Designing a minibinder against UPF0250 protein ENQ80_22410

Start with a phenylalanine. It sits on a strand of the target, broad, aromatic and greasy, and a tyrosine on another strand belongs to the same site. What should a binder place against such a surface, and what should it do about the charged and polar residues around it? The target is UPF0250 protein ENQ80_22410 from Gammaproteobacteria, and the binder is a 92-residue minibinder. Both the complexes and the binding effects described here are computed from models; none is measured.

Target sequence: MSGPDESLLEFPTDLPIKVFGRNDSDFRAAVVSIIEKHYGGAYTLAEVESKKAAYVSLTVTVRAESRAQIDAVYRELVAHELILMAL

Starting binder sequence: MSKRFKEIAEKAIQMAEKFKNSKLEVEVRLRSYINKDGKNRIAMSIRIYDEDDEDEEDYDEKIFFEPDEDGEGGYILDITLTPEGEIYVEEN

Here is the predicted structure of the unmutated complex.
């Protein structure tokens, strides 16, 4: 339900997931924990490295294998208290 | 406005609502535009600050999205959460 419109996707595909939260280790750990649960090592992580701000956005690019896998990870990201927004 | 743009806007509003009791101001600008390659793209900028103490909790972030093939460009949506906890949405 959440995430981009997957009606045109062909799998497997690389999918960027953007998350927003406080710029601390707890937020990053929550994101990595959820992503690893659903994707194992099949992801890369990027952040804006030059900013020392109270908040941060991260881009996690996952190798998605199905719409169900995408929906499952977004459901968990949206539910987590430390993840203020998942896009 | 495209389905993707609307989805991003709703998520930004939901994020702003999490600050309702914080006494902070949250400003989000969501832009749909045509870049040099002729493709529609979406960008979001987020500012979070205390209006009475502009140096506290200051944050400025710009998030760029992959091309939105159903988008038309030329669209701006501004979302504001006030320190009083009210959310305003304005099309520009």
């Amino acid at each position: 339900m959440s995430g981009p419109d997957e009606s045109l996707l062909e799998f497997p595909t690389d999918l960027p997931i953007k998350v927003f939260g406080r710029n601390d280790s707890d937020f990053r750990a929550a994101v990595v924990s959820i992503i690893e649960k659903h994707y194992g090592g099949a992801y890369t992580l990027a952040e804006v490295e030059s900013k020392k701000a109270a908040y941060v956005s991260l881009t996690v690019t996952v190798r998605a294998e199905s719409r169900a896998q995408i929906d499952a990870v977004y459901r968990e990201l949206v539910a987590h208290e430390l993840i203020l927004m998942a896009l | 406005m495209s389905k993707r743009f609307k989805e991003i806007a709703e998520k930004a509003i939901q994020m702003a609502e999490k600050f309702k009791n914080s006494k902070l101001e949250v400003e989000v600008r969501l832009r749909s535009y045509i870049n040099k390659d002729g493709k529609n793209r979406i960008a979001m900028s987020i500012r979070i600050y205390d209006e009475d103490d502009e140096d506290e909790e200051d944050y400025d972030e710009k998030i760029f999205f992959e091309p939105d093939e159903d988008g038309e460009g030329g669209y701006i949506l501004d979302i504001t959460l006030t320190p009083e906890g009210e959310i305003y949405v304005e099309e520009n």

The phenylalanine is target Phe20, and the tyrosine is target Tyr55. In the starting model, binder Met15, Ile46, Ile48 and Tyr59 all pack against Phe20. On binder helix 1, Phe19 covers target Tyr55 and Leu84, while Lys11 and Lys18 hydrogen-bond to the target's backbone. On binder strand 3, Glu61 hydrogen-bonds to target Ser57, and the backbone of Phe64 pairs with target Lys18. This design is the first incumbent. Each step tries one or more substitutions on the incumbent of the moment.

1. Binder Lys11 and Ala12 are neighbours on helix 1. What happens if the lysine is shortened and the alanine enlarged, as K11S/A12V? Result: the pair ranks far worse, and the incumbent stays. Lys11 had packed on target Met85 and Leu87 and hydrogen-bonded to the backbone of Ala86. Ser11 only grazes target Met1, as does Val12, where Ala12 had lightly touched Met85. The pose shifts, and binder Lys18 loses its hydrogen bond to the backbone of Leu84. Serine is probably too short to replace lysine's reach, though the two substitutions are not separated.

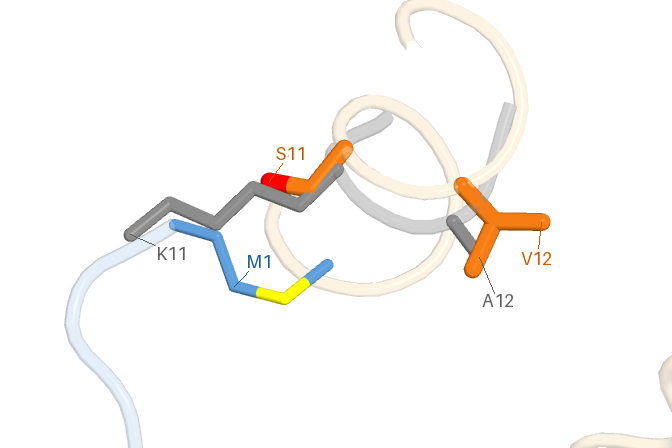
Close-up of K11S/A12V near target Met1, with the old side chains in gray, the new ones in orange and the target in blue; the old binder is laid onto the new pose. Here and below, any dashes link polar atoms that lie close in one sampled model; the discussion ignores those that don't recur across predictions.

2. Suppose position 11 keeps its positive charge and its length, and a helix 1 residue with no steady target contact changes too: E7T/K11R. Does the interface notice? Result: the predicted effect is neutral, and the incumbent stays. Arg11 still packs on target Met85 and Leu87, but the hydrogen bond to the backbone of Ala86 is gone. Thr7, like Glu7, makes no steady contact. The retained packing may offset the lost bond, at least in this pairing.

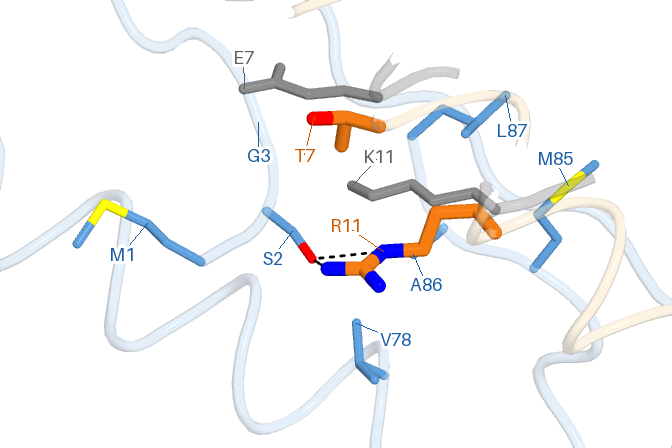
Close-up of K11R and E7T, with target Met1, Ser2, Gly3, Val78, Met85, Ala86 and Leu87 drawn.

3. How much change will the greasy contacts accept? E7Q/F19S/M44K/I48Y alters two helix 1 positions and two on strand 2. Result: this combination ranks far worse, and the incumbent stays. In the incumbent, Phe19 packs on target Tyr55 and Leu84, Met44 on Met85, and Ile48 on Phe20 and Tyr55; Glu7 has no steady contact. For the variant, the model settles on no trustworthy pose, so its new contacts cannot be read. Putting polar serine and charged lysine where hydrophobic side chains had packed is a likely problem, but the blame cannot be divided among the four.

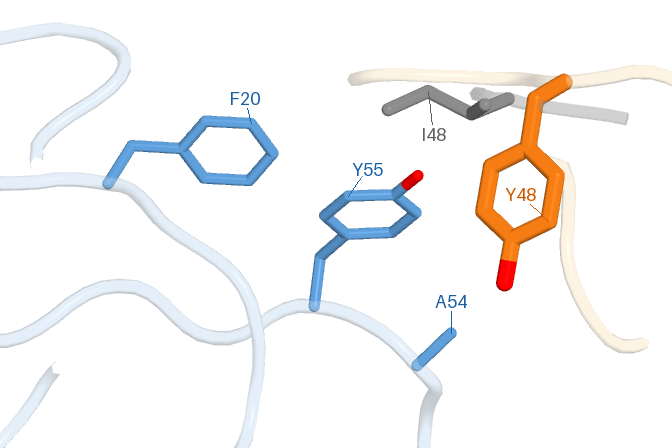
Close-up of I48Y near target Phe20, Ala54 and Tyr55, with the variant laid onto the earlier design's pose.

4. Phe19 can also be changed more gently, by adding only a hydroxyl. What does E7V/F19Y/E57P/E61D do, with that change on helix 1, a proline in a loop and a shortened acid on strand 3? Result: the predicted effect is strongly negative, and the incumbent stays. Phe19 had packed on target Tyr55 and Leu84, and Glu61 had both packed on and hydrogen-bonded to Ser57; Glu7 and Glu57 had no steady target contact. Again the model gives no reliable pose. The contacts therefore cannot show which substitution does the harm.

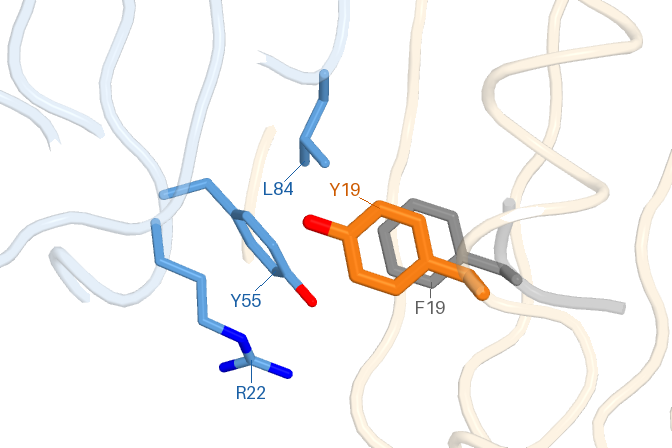
Close-up of F19Y, with target Arg22, Tyr55 and Leu84 drawn.

5. Next comes a charge reversal on strand 2 together with a smaller, more polar residue on strand 3: K39E/I63T. Is trimming an isoleucine that touches the target a loss? Result: the pair ranks better and becomes the new incumbent. Ile63 had packed on target Lys18 and Ser57, whereas Thr63 has no steady contact; position 39 has none before or after. The pose shifts, so that neighbouring Phe64 now packs on target Phe20, Ser57 and Leu87, while Tyr59 gives up Phe20 and Tyr55. The gain may come from Phe64's new packing, though the two substitutions are not tested apart.

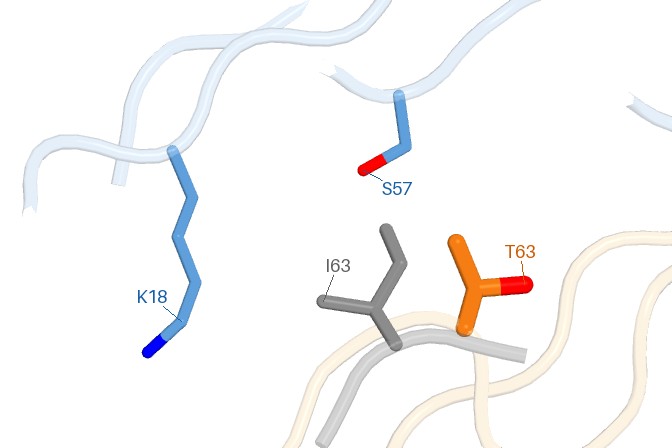
Close-up of I63T near target Lys18 and Ser57.

6. Can a residue with no steady target contact still matter? E91L replaces an acid on strand 5 with a hydrophobic side chain. Result: this single substitution ranks far worse, and the incumbent stays. Glu91 touches nothing steadily on the target, and the variant yields no dependable pose. The contacts do not explain the drop.

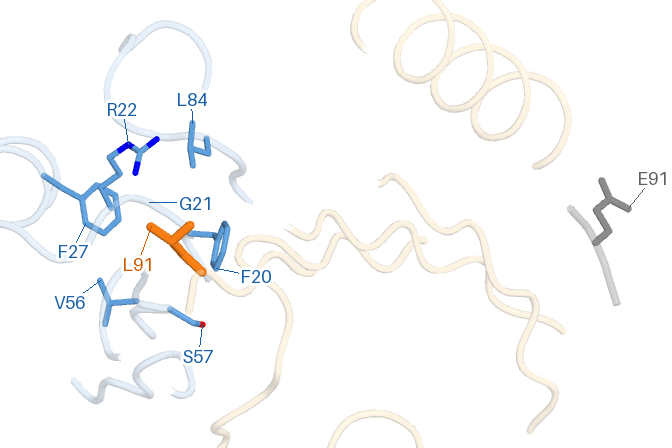
Close-up of E91L, laid onto the earlier design's pose, with target Phe20, Gly21, Arg22, Phe27, Val56, Ser57 and Leu84 drawn.

7. Arginine returns to helix 1 position 11, this time alone and on the shifted pose: K11R. Would you expect the same answer as in step 2? Result: it ranks far worse, and the incumbent stays. Yet Arg11 keeps the packing on target Met85 and the hydrogen bond to the backbone of Ala86, and it adds packing on Val78. On contacts alone the swap looks harmless, so they do not account for the result.

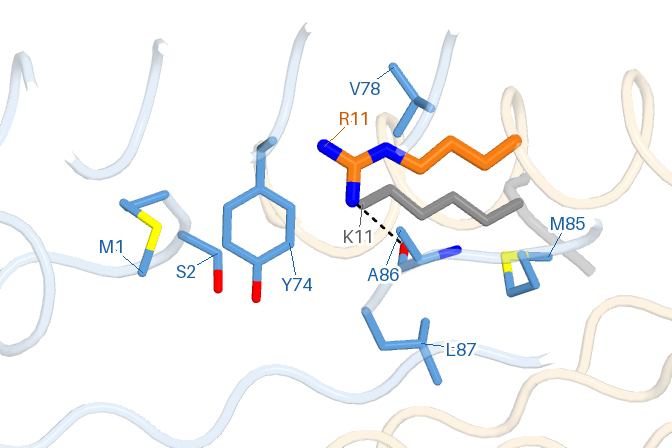
Close-up of K11R, with target Met1, Ser2, Tyr74, Val78, Met85, Ala86 and Leu87 drawn.

8. What if three helix 1 positions and one loop position change together, as R4Y/A12H/K18Q/E56R? Result: the predicted effect is strongly negative, and the incumbent stays. Binder Lys18 had hydrogen-bonded to the backbone of target Ile83 and packed on Leu84. Arg4 had only brushed Gly3, Pro4 and Leu87, Ala12 had brushed Met85, and Glu56 had no steady contact. No trustworthy pose emerges, so the contacts cannot single out a culprit.

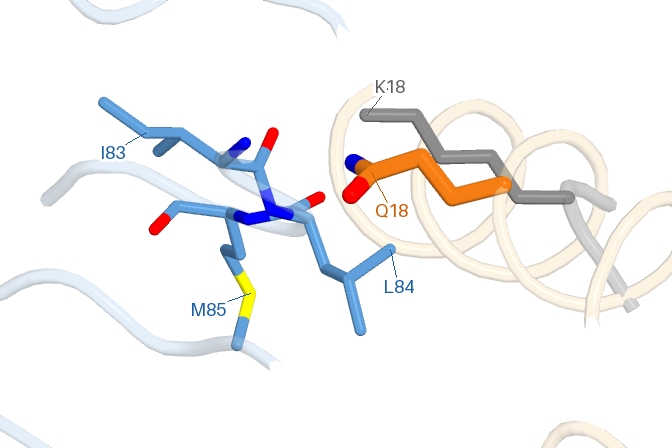
Close-up of K18Q near target Ile83, Leu84 and Met85, with the variant laid onto the earlier design's pose.

9. R4V/M15I/I48Y/Y59E mixes a hydrophobic swap at Met15 with a larger aromatic at Ile48, a new acid in a loop and a lost charge at Arg4. Does the site accept it? Result: it ranks far worse, and the incumbent stays. Met15 had packed on target Leu84 and Met85, and Ile48 on Tyr55. Arg4 and Tyr59 had made only light contacts, Tyr59 with Lys51. The model offers no reliable pose here either. Tyrosine at 48 may be too bulky, as it could have been in step 3, but it has never been tried alone.

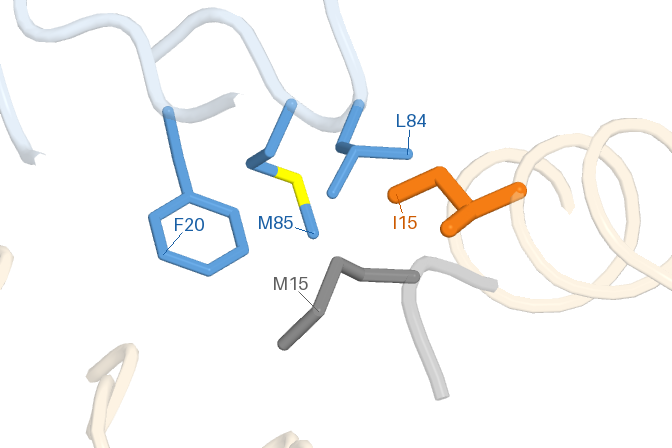
Close-up of M15I near target Phe20, Leu84 and Met85.

10. Phe64 on strand 3 now lies against four target residues. What does F64S reveal when it is the only change? Result: it ranks far worse, and the incumbent stays. Phe64 had packed on target Phe20, Ser57, Met85 and Leu87, and the serine variant has no confident placement. A small polar side chain probably cannot fill the space of an aromatic ring among these largely hydrophobic neighbours.

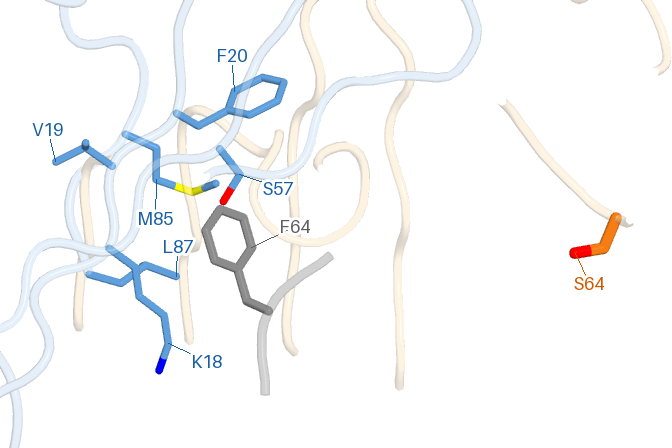
Close-up of F64S, laid onto the earlier design's pose, with target Lys18, Val19, Phe20, Ser57, Met85 and Leu87 drawn.

11. Leu24 lies in a loop and only grazes target Tyr55. Should it stay greasy, or take a charge, as in L24K? Result: the predicted effect is positive, and this design becomes the incumbent. Lys24 lightly touches target Arg22 as well as Tyr55. Two positive charges near each other should not help, so the contacts do not explain the gain. Perhaps a polar side chain simply suits a lightly packed loop better.

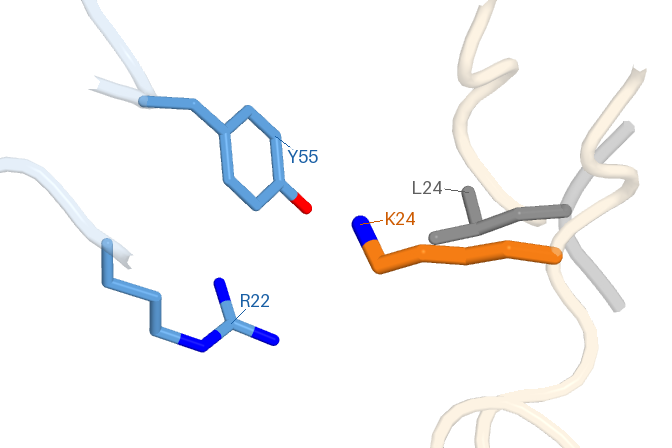
Close-up of L24K near target Arg22 and Tyr55.

12. Now a slightly larger hydrophobic residue on helix 1: A16V. Does added bulk help where nothing touches the target? Result: it ranks about the same, and the incumbent stays. Neither Ala16 nor Val16 has a steady target contact, which fits the lack of change.

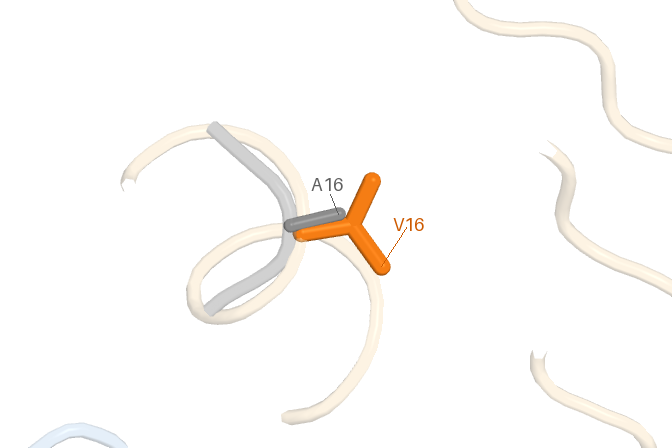
Close-up of A16V, where no target residue is close enough to be drawn.

13. A43D/D53N/K62M/F65V changes strand 2, a loop and two strand 3 positions. What follows when a lysine turns hydrophobic and a phenylalanine shrinks to valine? Result: the set ranks better and becomes the incumbent. Lys62 had packed on target Phe20, Val48, Glu49, Ser50 and Ser57 and hydrogen-bonded to Ser57. Met62 gives up that bond and Val48, but keeps the other packing and adds Val56. Phe65 had packed on Leu87; Val65 instead pairs through its backbone with target Lys18. Elsewhere, Met15 regains Phe20, and binder Glu66 forms a salt bridge with target Lys18 and packs on Leu87. Asp43 and Asn53 make no steady contact. The new salt bridge is a plausible contributor, but no single substitution can take the credit.

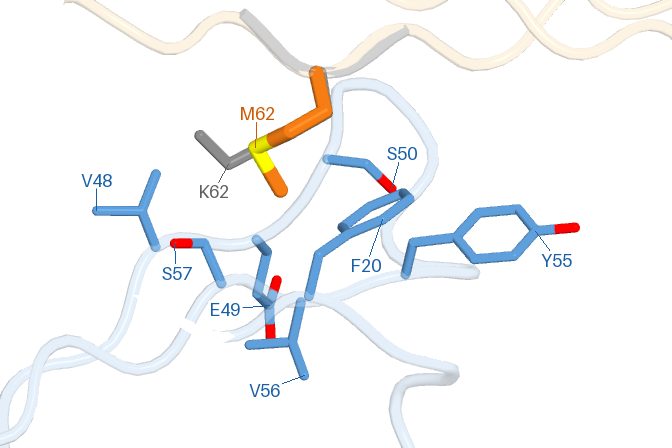
Close-up of K62M, with target Phe20, Val48, Glu49, Ser50, Tyr55, Val56 and Ser57 drawn.

14. If valine serves at strand 3 position 65, does one more carbon matter, as in V65I? Result: the predicted effect is neutral, and the incumbent stays. Ile65 keeps the backbone hydrogen bond to target Lys18. That bond does not depend on side-chain identity, which may be why the two residues are interchangeable here.

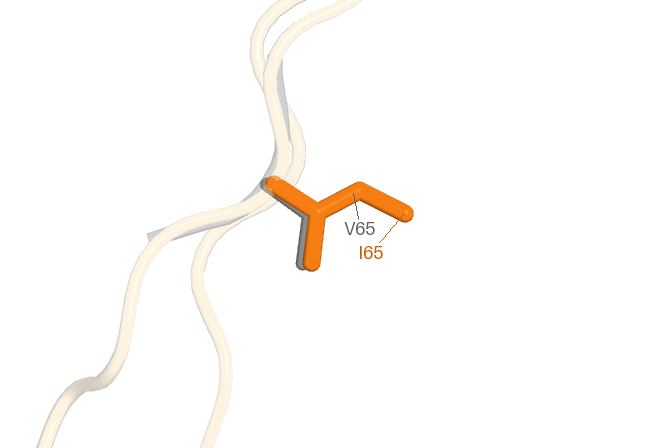
Close-up of V65I, where no target residue is close enough to be drawn.

15. What if position 11 reverses its charge while three other positions turn aromatic: K11E/E57Y/D60F/V65W? Result: the combination ranks far worse, and the incumbent stays. Glu11 still packs on target Met85 and Leu87, but loses lysine's hydrogen bonds to Ser2 and the backbone of Ala86. Asp60 had hydrogen-bonded to Ser50 and to the backbone of Lys51, Lys52 and Ala54; Phe60 trades all of this for packing on Phe20, Val48, Glu49, Ser50 and Ser57. Trp65 loses the backbone bond to target Lys18, and Tyr57 only brushes Lys52. The pose shifts: Met15 leaves Phe20 and Met44 leaves Leu87, while binder Glu56 gains a salt bridge with Lys52 and Asp58 exchanges its own for hydrogen bonds to Ser50 and the backbone of Lys51. The lost polar bonds probably outweigh the added packing, but the four changes cannot be separated.

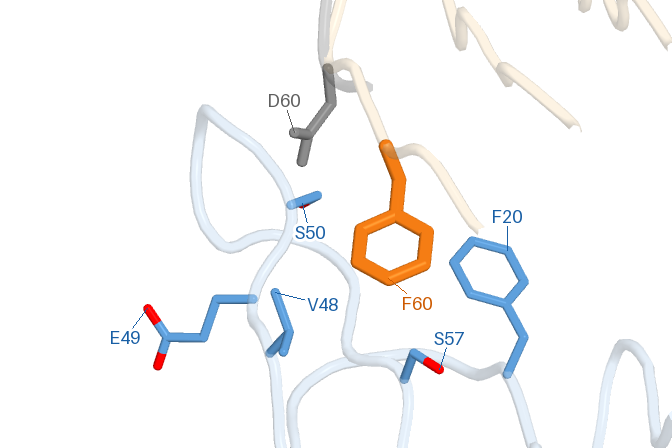
Close-up of D60F, the old binder laid onto the new pose, with target Phe20, Val48, Glu49, Ser50 and Ser57 drawn.

16. Finally, binder Lys18 on helix 1 hydrogen-bonds to the backbone of target Ile83 and Leu84 and packs on Leu84. What is that worth if K18A removes it? Result: it ranks about the same, and the incumbent stays. Ala18 merely grazes Leu84, while Met62 picks up packing on Val48. Lysine's bonds may be offset by the cost of taking its charge out of water.

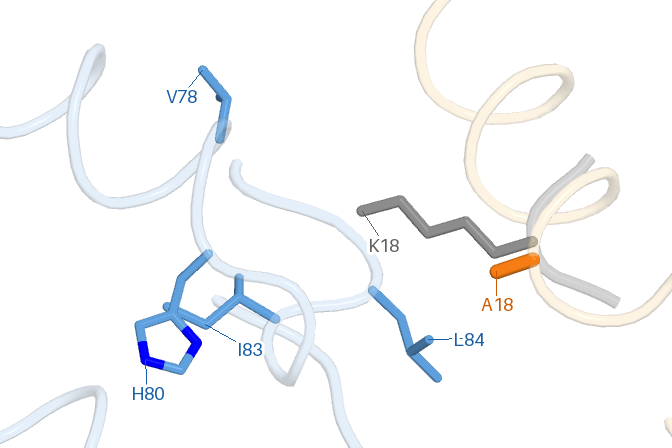
Close-up of K18A, with target Val78, His80, Ile83 and Leu84 drawn.

The overall best is therefore the design from step 13, which ranks far better than the starting binder in the predictions.

Final binder sequence: MSKRFKEIAEKAIQMAEKFKNSKKEVEVRLRSYINKDGENRIDMSIRIYDEDNEDEEDYDEMTFVEPDEDGEGGYILDITLTPEGEIYVEEN

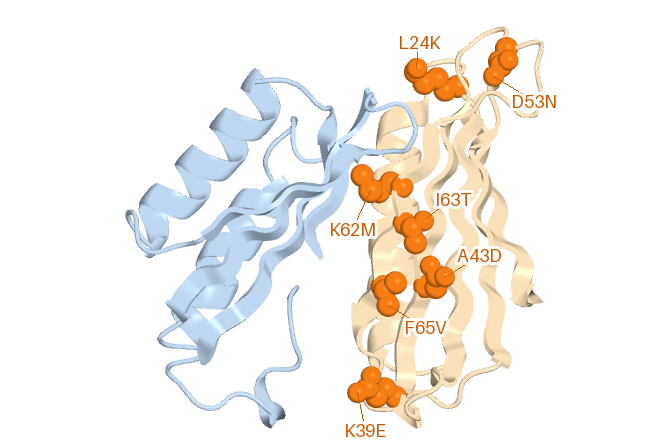
The whole final complex, with the target in pale blue, the binder in pale orange and the side chains that differ from the start as orange spheres.

What, then, does this target want from a binder? The predictions favor a hydrophobic core over target Phe20, Tyr55, Leu84, Met85 and Leu87. In the final model, Met15, Phe19, Met44, Ile46, Ile48, Met62 and Phe64 supply it. Phe64 has the clearest support, because serine there fails on its own. Keeping hydrophobic side chains at 15, 19, 44 and 48 is a sensible default, but their replacements were only tested in groups.

Around that core, the predictions favor polar side chains matched to particular partners. Lysine is the safest choice at 11: serine and glutamate lost in company, while arginine was neutral beside E7T but far worse alone in a later design. Asp60 reaches target Ser50 and nearby backbone, Asp58 pairs with target Lys52, and Glu66 pairs with target Lys18. Replacing Asp60 with phenylalanine went badly, though alongside other changes.

Some positions are more forgiving. Valine and isoleucine serve equally at 65, alanine can replace lysine at 18, and valine can replace alanine at 16. Lysine is favored over leucine at loop position 24, for reasons the contacts leave open.

What should be avoided? Above all, a small polar residue at 64, and leucine at 91, even though Glu91 has no steady target contact. Distance from the target does not make a position free to change.